Side-chain swaps in an antibody Fv against yeast YLR179C

The target was the uncharacterized Saccharomyces cerevisiae protein YLR179C: MSSAIVAKLNKEDIIKDTVKDLAFEILGELSVSYVDSDDIKLGNPMPMEATQAAPTIKFTPFDKSQLSAEDKLALLMTDPDAPSRTEHKWSEVCHYIITDIPVEYGPGGDIAISGKGVVRNNYIGPGPPKNSGYHRYVFFLCKQPKGADSSTFTKVENIISWGYGTPGAGAYDYIKENNLQLVGANYYMVENTTVDFNYDM

The starting Fv, numbered sequentially along its heavy and light chains, was: VH: QVQLVQSGAEVKKPGSSVKVSCKASGYTFTSYYMHWVRQAPGQGLEWIGAINPNSGNTAYNQKFKGRATITADKSTSTAYMELSSLRSEDTAVYYCAKDFWGYDHGFDYWGQGTLVTVSS VL: QIQLTQSPSSLSASVGDRVTITCSASSSVRYMYWYQQKPGKAPKAWIYWASNLASGVPSRFSGSGSGTDYTLTISSLQPEDFATYYCQQYHRYPLTFGGGTKVEIK

Backbone model:
């Protein structure tokens, strides 16, 4: 169940670089898919062009009893690798925030994440700098505190370092300061190989 | 701290050329496009072109085709824009501007501007 | 080439007023950028990726929009907001700017 997901995230430094010392338990599978592409599989490379429109995101709990109908979920998307894996002066870059996602099951036993809740920060597709190598684009699903007023959650008005003003700040700080509980994760990798001054971009 | 320092004002005659410099400091010069934009007195902003200082590749607004030449010197972290066959309507403030994200993502810093006056 | 139409071309408003500036693109753009320019000065980055404030920009400024229609809003106009505001697209070359909106304080 969750141990295989956690092992993969550890092996690829997602835990070290983005989750840090947060207590968490992976409660299900976070599915991310783009038009005309296979579902994201923990760390696969993706063509930059395929990731520009907002993805379809779903969550399938391992055990439905771990989420109640009163729970609300939050989705976070972050790039810890800005401007590159070895240079972090812009890290982390905020790419998506959705809050107040209801726990409502579809026919397949999954919860629709995208298209639900309140979009706090619009989706910004991956746009890593040219020649910066692969960037990790990390999705976190969180459970909101029971009864929380999401209008009091941190406003991210600058996507660089999630507006905290400290290189490396991002999803960890947002999760911690808003008392969110991390319950799902997925990620993929994108690099920018476009030619200079590409008019079709 | 990022800084773009441009060469001083110039007065030119019609038919001549001008070359404006833009010296960059406070960041890795070769990692970001450098753009050139002009503003005629009392008018709006007009993009001239850009260069990738690492590759030397350029792009130009077709309005300036054949007249504008954009270059970069990696060793001095300096970009240049040369405009030939000057006309009175080329009287403007010329700006360099750094690409924000290291290609294709808006401008975060601008030079102070260089006034070029073309008088007949 | 993508044409950007800003509206209004100029406006005059009182301190404390809510001000809205629009930028309309001739075809869909991925993101809109906004610059503030004061007389005699170079433009400054103001809003990037349609809604993200550049460093040091007061929270009374906001940006919104997608596709062809974008706005810059000042929730409570202050005397230091006297400037011309330009929108810019970076979707296709040649890069283009809106004609500017001059904001004057009554």
């Amino acid at each position: 169940m969750s141990s295989a997901i956690v092992a993969k995230l550890n092996k690829e430094d997602i835990i070290k670089d983005t989750v840090k010392d947060l207590a968490f338990e992976i409660l299900g599978e976070l599915s991310v898919s783009y038009v005309d592409s296979d579902d994201i599989k923990l760390g696969n490379p993706m063509p930059m062009e395929a990731t520009q429109a907002a993805p379809t995101i779903k969550f399938t709990p391992f055990d439905k009893s771990q989420l109640s109908a009163e729970d609300k979920l939050a989705l976070l998307m972050t790039d810890p690798d800005a401007p590159s894996r070895t240079e972090h002066k812009w890290s982390e870059v905020c790419h998506y925030i959705i809050t107040d996602i209801p726990v409502e099951y579809g026919p397949g036993g999954d919860i629709a994440i995208s298209g639900k809740g309140v979009v706090r920060n619009n989706y910004i597709g991956p746009g890593p700098p040219k020649n910066s190598g692969y960037h990790r684009y990390v999705f976190f699903l969180c459970k909101q505190p029971k009864g929380a007023d999401s209008s009091t959650f941190t406003k991210v008005e600058n996507i660089i370092s999630w507006g905290y003003g400290t290189p490396g700040a991002g999803a960890y700080d947002y999760i911690k300061e808003n008392n969110l509980q991390l319950v799902g994760a997925n990620y993929y990798m994108v690099e920018n190989t476009t030619v200079d001054f590409n008019y079709d971009m | 701290q990022v800084q773009l320092v441009q060469s001083g004002a110039e007065v030119k005659k019609p038919g001549s050329s001008v070359k404006v410099s833009c010296k960059a400091s406070g960041y890795t010069f070769t990692s970001y496009y450098m753009h050139w934009v002009r503003q005629a007195p009392g008018q709006g902003l007009e993009w001239i072109g850009a260069i990738n200082p690492n590759s030397g590749n350029t792009a130009y607004n077709q309005k300036f085709k054949g007249r504008a030449t954009i270059t970069a010197d990696k060793s001095t972290s300096t970009a240049y824009m040369e405009l030939s066959s000057l006309r009175s309507e080329d009287t403007a403030v010329y700006y360099c501007a750094k690409d924000f994200w290291g290609y294709d993502h808006g401008f975060d810093y601008w030079g102070q501007g260089t006034l070029v006056t073309v008088s007949s | 080439q993508i044409q950007l139409t800003q509206s209004p071309s100029s406006l005059s408003a009182s301190v404390g007023d809510r001000v809205t500036i629009t930028c309309s693109a001739s075809s869909s753009v991925r993101y809109m950028y906004w610059y503030q320019q004061k007389p005699g000065k170079a433009p400054k980055a103001w809003i990037y990726w349609a809604s993200n404030l550049a460093s040091g920009v007061p929270s009374r400024f906001s940006g919104s929009g997608s596709g062809t229609d974008y706005t810059l809003t000042i929730s409570s106009l202050q005397p230091e907001d006297f400037a011309t505001y330009y929108c810019q697209q970076y979707h296709r070359y040649p890069l283009t700017f809106g004609g500017g909106t001059k904001v004057e304080i009554k």

All structures and binding outcomes here were computed rather than measured.

Variant 1. The first swaps were heavy H105E + light W49Y. The histidine had hydrogen-bonded to the backbone of target G127, and the tryptophan had rested on target I124 and I159. The predicted effect on binding was favorable, and this became the incumbent. The glutamate made no lasting contact, the tyrosine kept both isoleucines, and heavy F100 reached target I159. A smaller ring may have eased packing, but neither swap was tested alone.

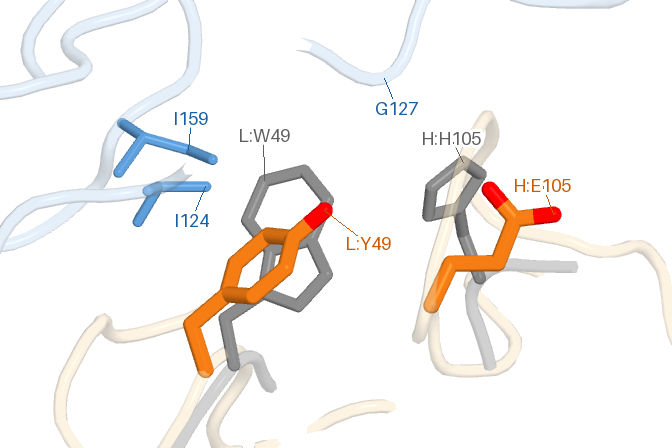
Light W49Y + heavy H105E with target I124, G127 and I159, showing old side chains in gray, new ones in orange and target residues in blue. Only one of the repeated predictions is pictured each time, with dashes for its possible hydrogen bonds; the discussion ignores those that don't recur across predictions.

Variant 2. Heavy W101Y + light L53R replaced a tryptophan lying among target A82, W90, V93, P129 and I160, and a leucine that met target E157 through packing and a backbone hydrogen bond. The prediction flagged the pair as looser than the incumbent. The tyrosine hydrogen-bonded to target D79 but left W90 and I160, the arginine added a salt bridge to E157, and light S55 lost its bond to target N158. The polar gains perhaps failed to repay those losses.

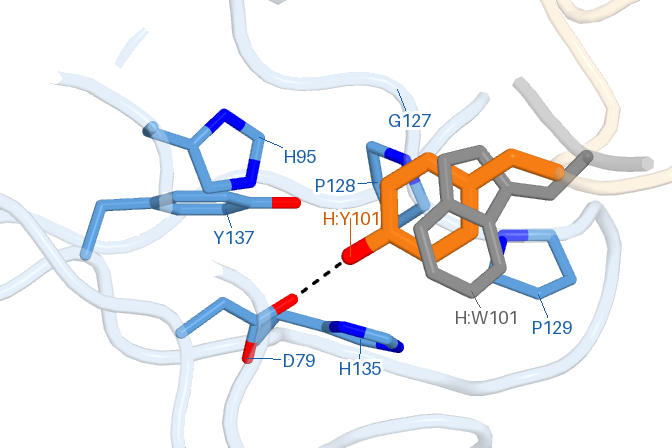
Heavy W101Y with target D79, H95, G127, P129 and Y137.

Variant 3. Next came heavy G102L + light Y49V + light Y93I. The glycine had bonded backbone to backbone with target G127, light Y49 had covered target I124 and I159, and light Y93 target F197 and Y199. Predicted affinity probably decreased, so the incumbent stayed. The leucine touched G127 without the hydrogen bond, the valine reached only I124, and the isoleucine kept both aromatic partners. Heavy Y103 gained contacts, but CDR-H1 lost bonds to target K89, K130 and N131, suggesting a costly shift in pose.

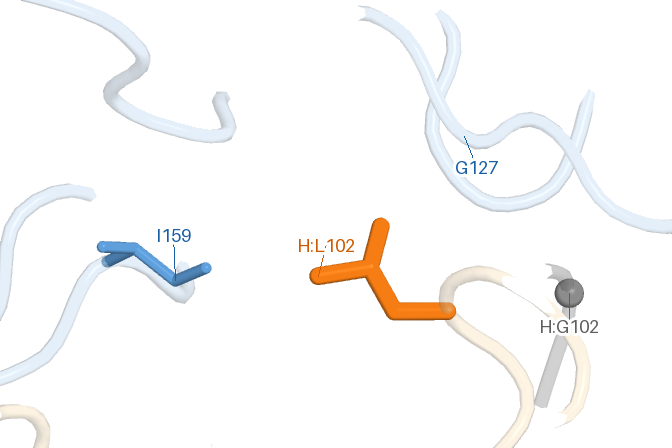
Heavy G102L with target G127 and I159, the old binder overlaid on the new pose.

Variant 4. Light L53R was tried alone, replacing the leucine against target E157. Its computed effect on binding was unfavorable, and it was set aside. The arginine kept the backbone bond and packing and added a salt bridge to E157, so the contacts did not explain the result. Possibly the ion pair recovered too little of the cost of stripping water from its charges.

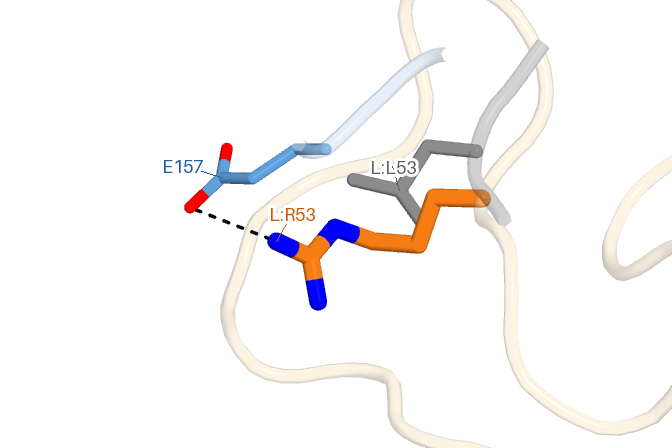
Light L53R with target E157.

Variant 5. Heavy S31Q + heavy S55W + light Y49E changed serines that had hydrogen-bonded to the target's K130 backbone and D196, respectively, and the tyrosine on target I124 and I159. The prediction flagged this variant as far looser, and it was dropped. No reliable pose emerged from which to read contacts. A carboxylate against isoleucines or a bulky indole beside D196 could each have been responsible.

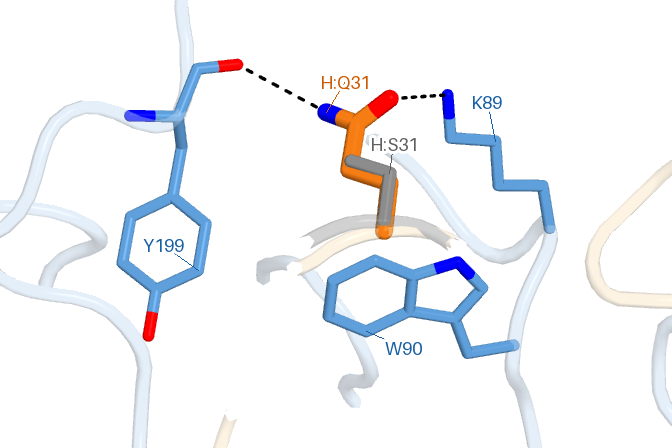
Heavy S31Q with target K89, W90 and Y199, the old binder overlaid on the new pose.

Variant 6. In heavy N54D + heavy E105H + light L53R, the outgoing asparagine had grazed target N131, the glutamate had lacked a stable partner, and the leucine had leaned on target E157. Predicted affinity increased, and all three swaps entered the incumbent. The aspartate hydrogen-bonded to N131, the histidine found no steady contact, the arginine formed its salt bridge, and light Y31 bonded to the backbone of target G125. Since light L53R alone had fared worse, the gain plausibly depended on one or both heavy swaps.

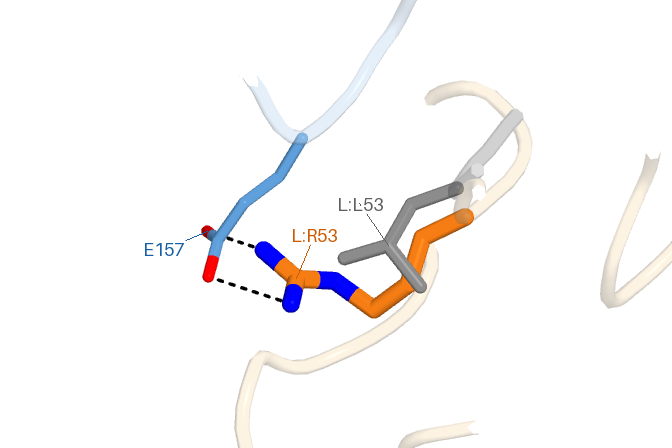
Light L53R beside target E157.

Variant 7. Heavy Y103I + heavy H105R + light S51Y altered a tyrosine lying against target M48, Q52, T194 and M201, the unengaged histidine, and a serine just within reach of target N122. The predicted effect was essentially null, and the incumbent stood. The isoleucine lost only T194, the new tyrosine settled against N122, and the arginine sat near the like-charged target K130. Added packing and repulsion may have cancelled.

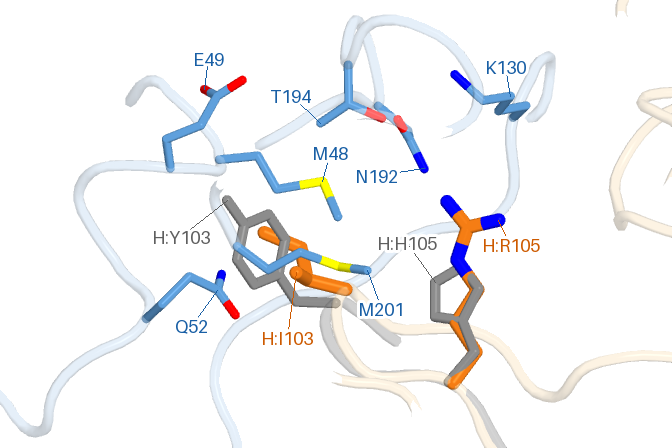
Heavy Y103I + heavy H105R with target M48, Q52, K130, T194 and M201.

Variant 8. Light Y93I alone removed the ring lying against target F197 and Y199. The prediction flagged it as indistinguishable from the incumbent, which was kept. The isoleucine held only Y199, while heavy W101 traded target W90 and I160 for H95 and G127. A branched hydrophobic residue apparently sufficed here, perhaps helped by adjustments elsewhere.

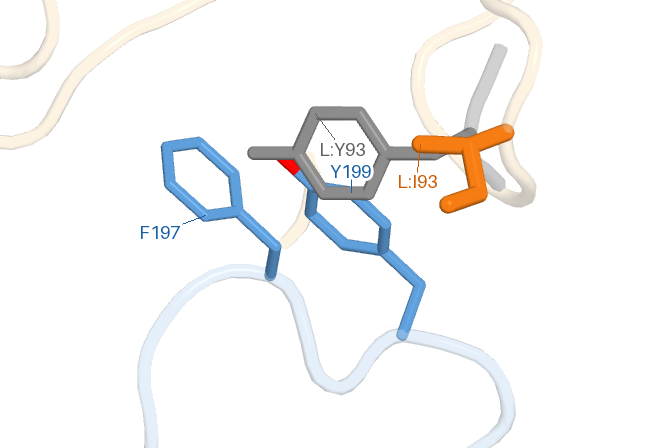
Light Y93I with target F197 and Y199.

Variant 9. Heavy W101Y + heavy Y103L + light S51Y followed. The tryptophan had contacted target W90, V93, P129 and I160, the tyrosine target M48, Q52, T194 and M201, and the serine, faintly, target N122. Predicted affinity was maintained, and nothing was carried forward. Heavy Y101 hydrogen-bonded to target D79, H95 and Y137, the leucine missed T194, and light Y51 engaged target N121 and N122. Lost light-chain contacts with target G125, E157 and I159 may have offset the gains.

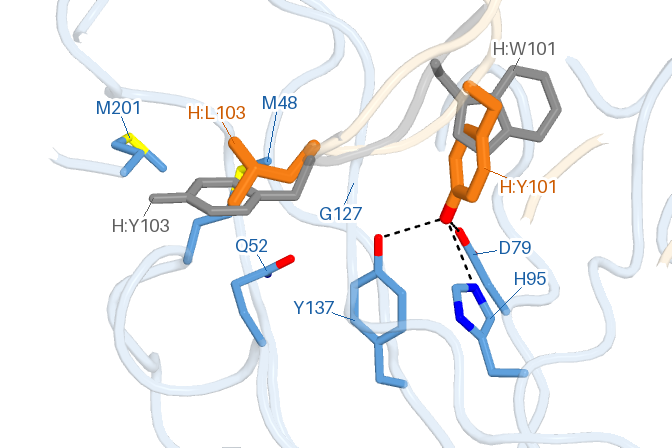
Heavy W101Y + heavy Y103L with target M48, Q52, D79, H95, Y137 and M201.

Variant 10. Heavy W101Y + heavy H105R exchanged that same tryptophan, on target W90, V93, P129 and I160, and the partnerless histidine. The computed effect was favorable, making this the incumbent. The tyrosine hydrogen-bonded to target D79 and Y137 and lay against V93, G127 and P129, while the arginine only brushed target N192. A hydroxyl-tipped ring seemed suited to this partly polar pocket. Still, each swap had appeared in earlier combinations without a gain, so neither could take sole credit.

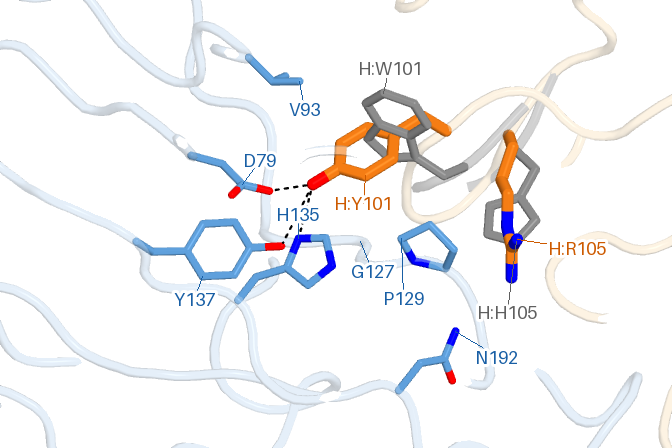
Heavy W101Y + heavy H105R with target D79, V93, G127, P129, Y137 and N192.

Variant 11. Heavy K65Q + heavy F100W + light S51Y changed a framework lysine with no persistent contact, the phenylalanine on target I159 and I160, and the serine near target N122. The prediction flagged the variant as slightly looser, so it was not kept. The glutamine stayed unengaged, the tryptophan retained both isoleucines and the tyrosine met N122, but light Y93 lost target Y199. The added bulk may have nudged the Fv out of position.

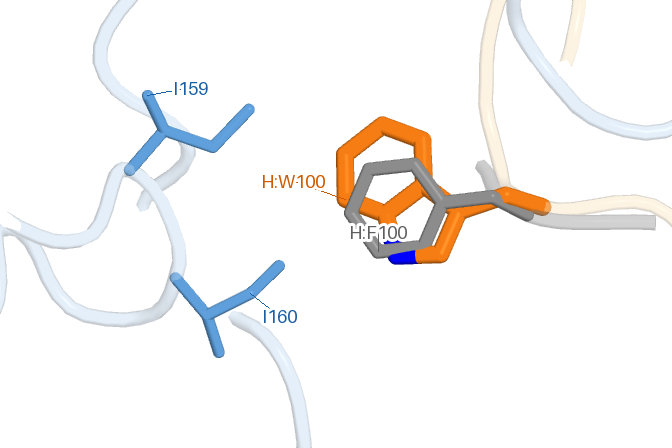
Heavy F100W with target I159 and I160.

Variant 12. Heavy Y103S removed a ring that by then rested on target M48, Q52 and Y199. Modelled affinity was maintained, and the incumbent remained. The serine hydrogen-bonded to target H95, touched P126 and paired backbones with G127, while heavy Y101 left target D79 and V93 for W90 and I160. The loop apparently compensated by rearranging.

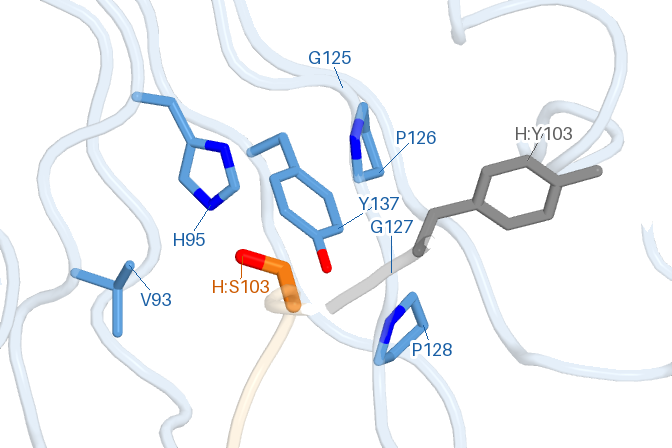
Heavy Y103S with target V93, H95, P126, G127 and Y137, the old binder overlaid on the new pose.

Variant 13. Heavy S31Y + light R92L replaced the serine bonded to the backbone of target K130 and an arginine skimming target M201. The predicted effect was about null, and neither swap was adopted. The tyrosine spread over target P83, S84, P129, N131 and S132 and hydrogen-bonded to E87, and the leucine met target D200. Lost bonds to target K130, N131 and F197 may have balanced the broader contact.

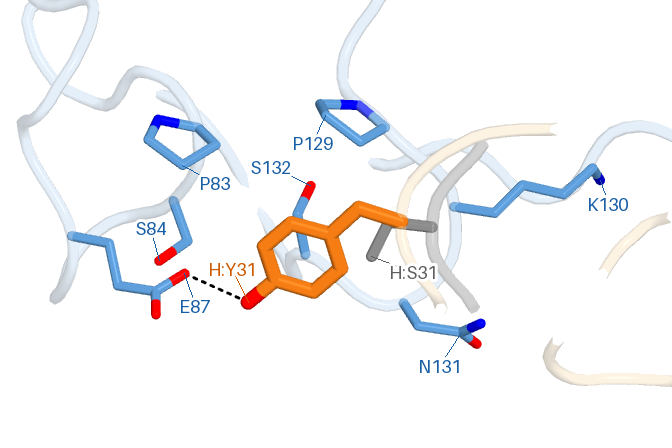
Heavy S31Y with target P83, S84, E87, P129, K130, N131 and S132.

Variant 14. Heavy K65Q + light S51Y revisited the unengaged lysine and the serine bordering target N122. The prediction could not separate this variant from the incumbent, which stayed. The glutamine again found no partner, and the tyrosine lay against N122 amid scattered gains and losses elsewhere. Variant 11 differed only by heavy F100W, which pointed to that larger ring as the source of its slight penalty.

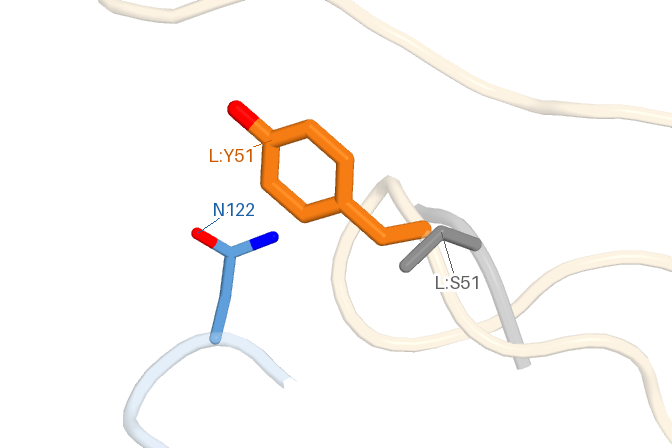
Light S51Y with target N122.

Variant 10 was the best overall, predicted to bind far better than the start, with moderate confidence in its modelled interface. It carried heavy N54D + heavy W101Y + heavy H105R + light W49Y + light L53R: VH: QVQLVQSGAEVKKPGSSVKVSCKASGYTFTSYYMHWVRQAPGQGLEWIGAINPDSGNTAYNQKFKGRATITADKSTSTAYMELSSLRSEDTAVYYCAKDFYGYDRGFDYWGQGTLVTVSS VL: QIQLTQSPSSLSASVGDRVTITCSASSSVRYMYWYQQKPGKAPKAWIYYASNRASGVPSRFSGSGSGTDYTLTISSLQPEDFATYYCQQYHRYPLTFGGGTKVEIK

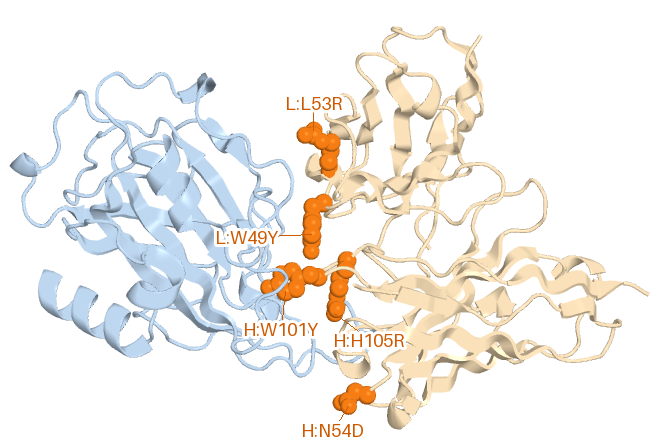
The final complex, with the target pale blue, the binder pale orange and side chains that differ from the start as orange spheres.

The predictions favored an aromatic CDR-H3, with heavy F100 on target I159 and I160, and heavy Y101, alongside heavy R105, offering its hydroxyl to target D79 and Y137. Heavy G102 supplied a backbone bond to target G127. Hydrogen-bonding side chains at heavy Y33, N52, S55 and N57 surrounded target D196, heavy D54 reached target N131, and the small heavy A50 and A59 accommodated target F197, though most of these were never varied. Light Y48 and Y49 laid rings on the hydrophobic patch formed by target I124 and I159. Heavy position 103 tolerated even serine, and light position 93 accepted isoleucine.

The predictions leaned against extra bulk at heavy 55, 100 and 102, and against small or charged residues at light 49, although that evidence came from combined swaps. They also gave no automatic reward for new contacts: the salt-bridging light L53R was unfavorable alone and was carried forward only in company.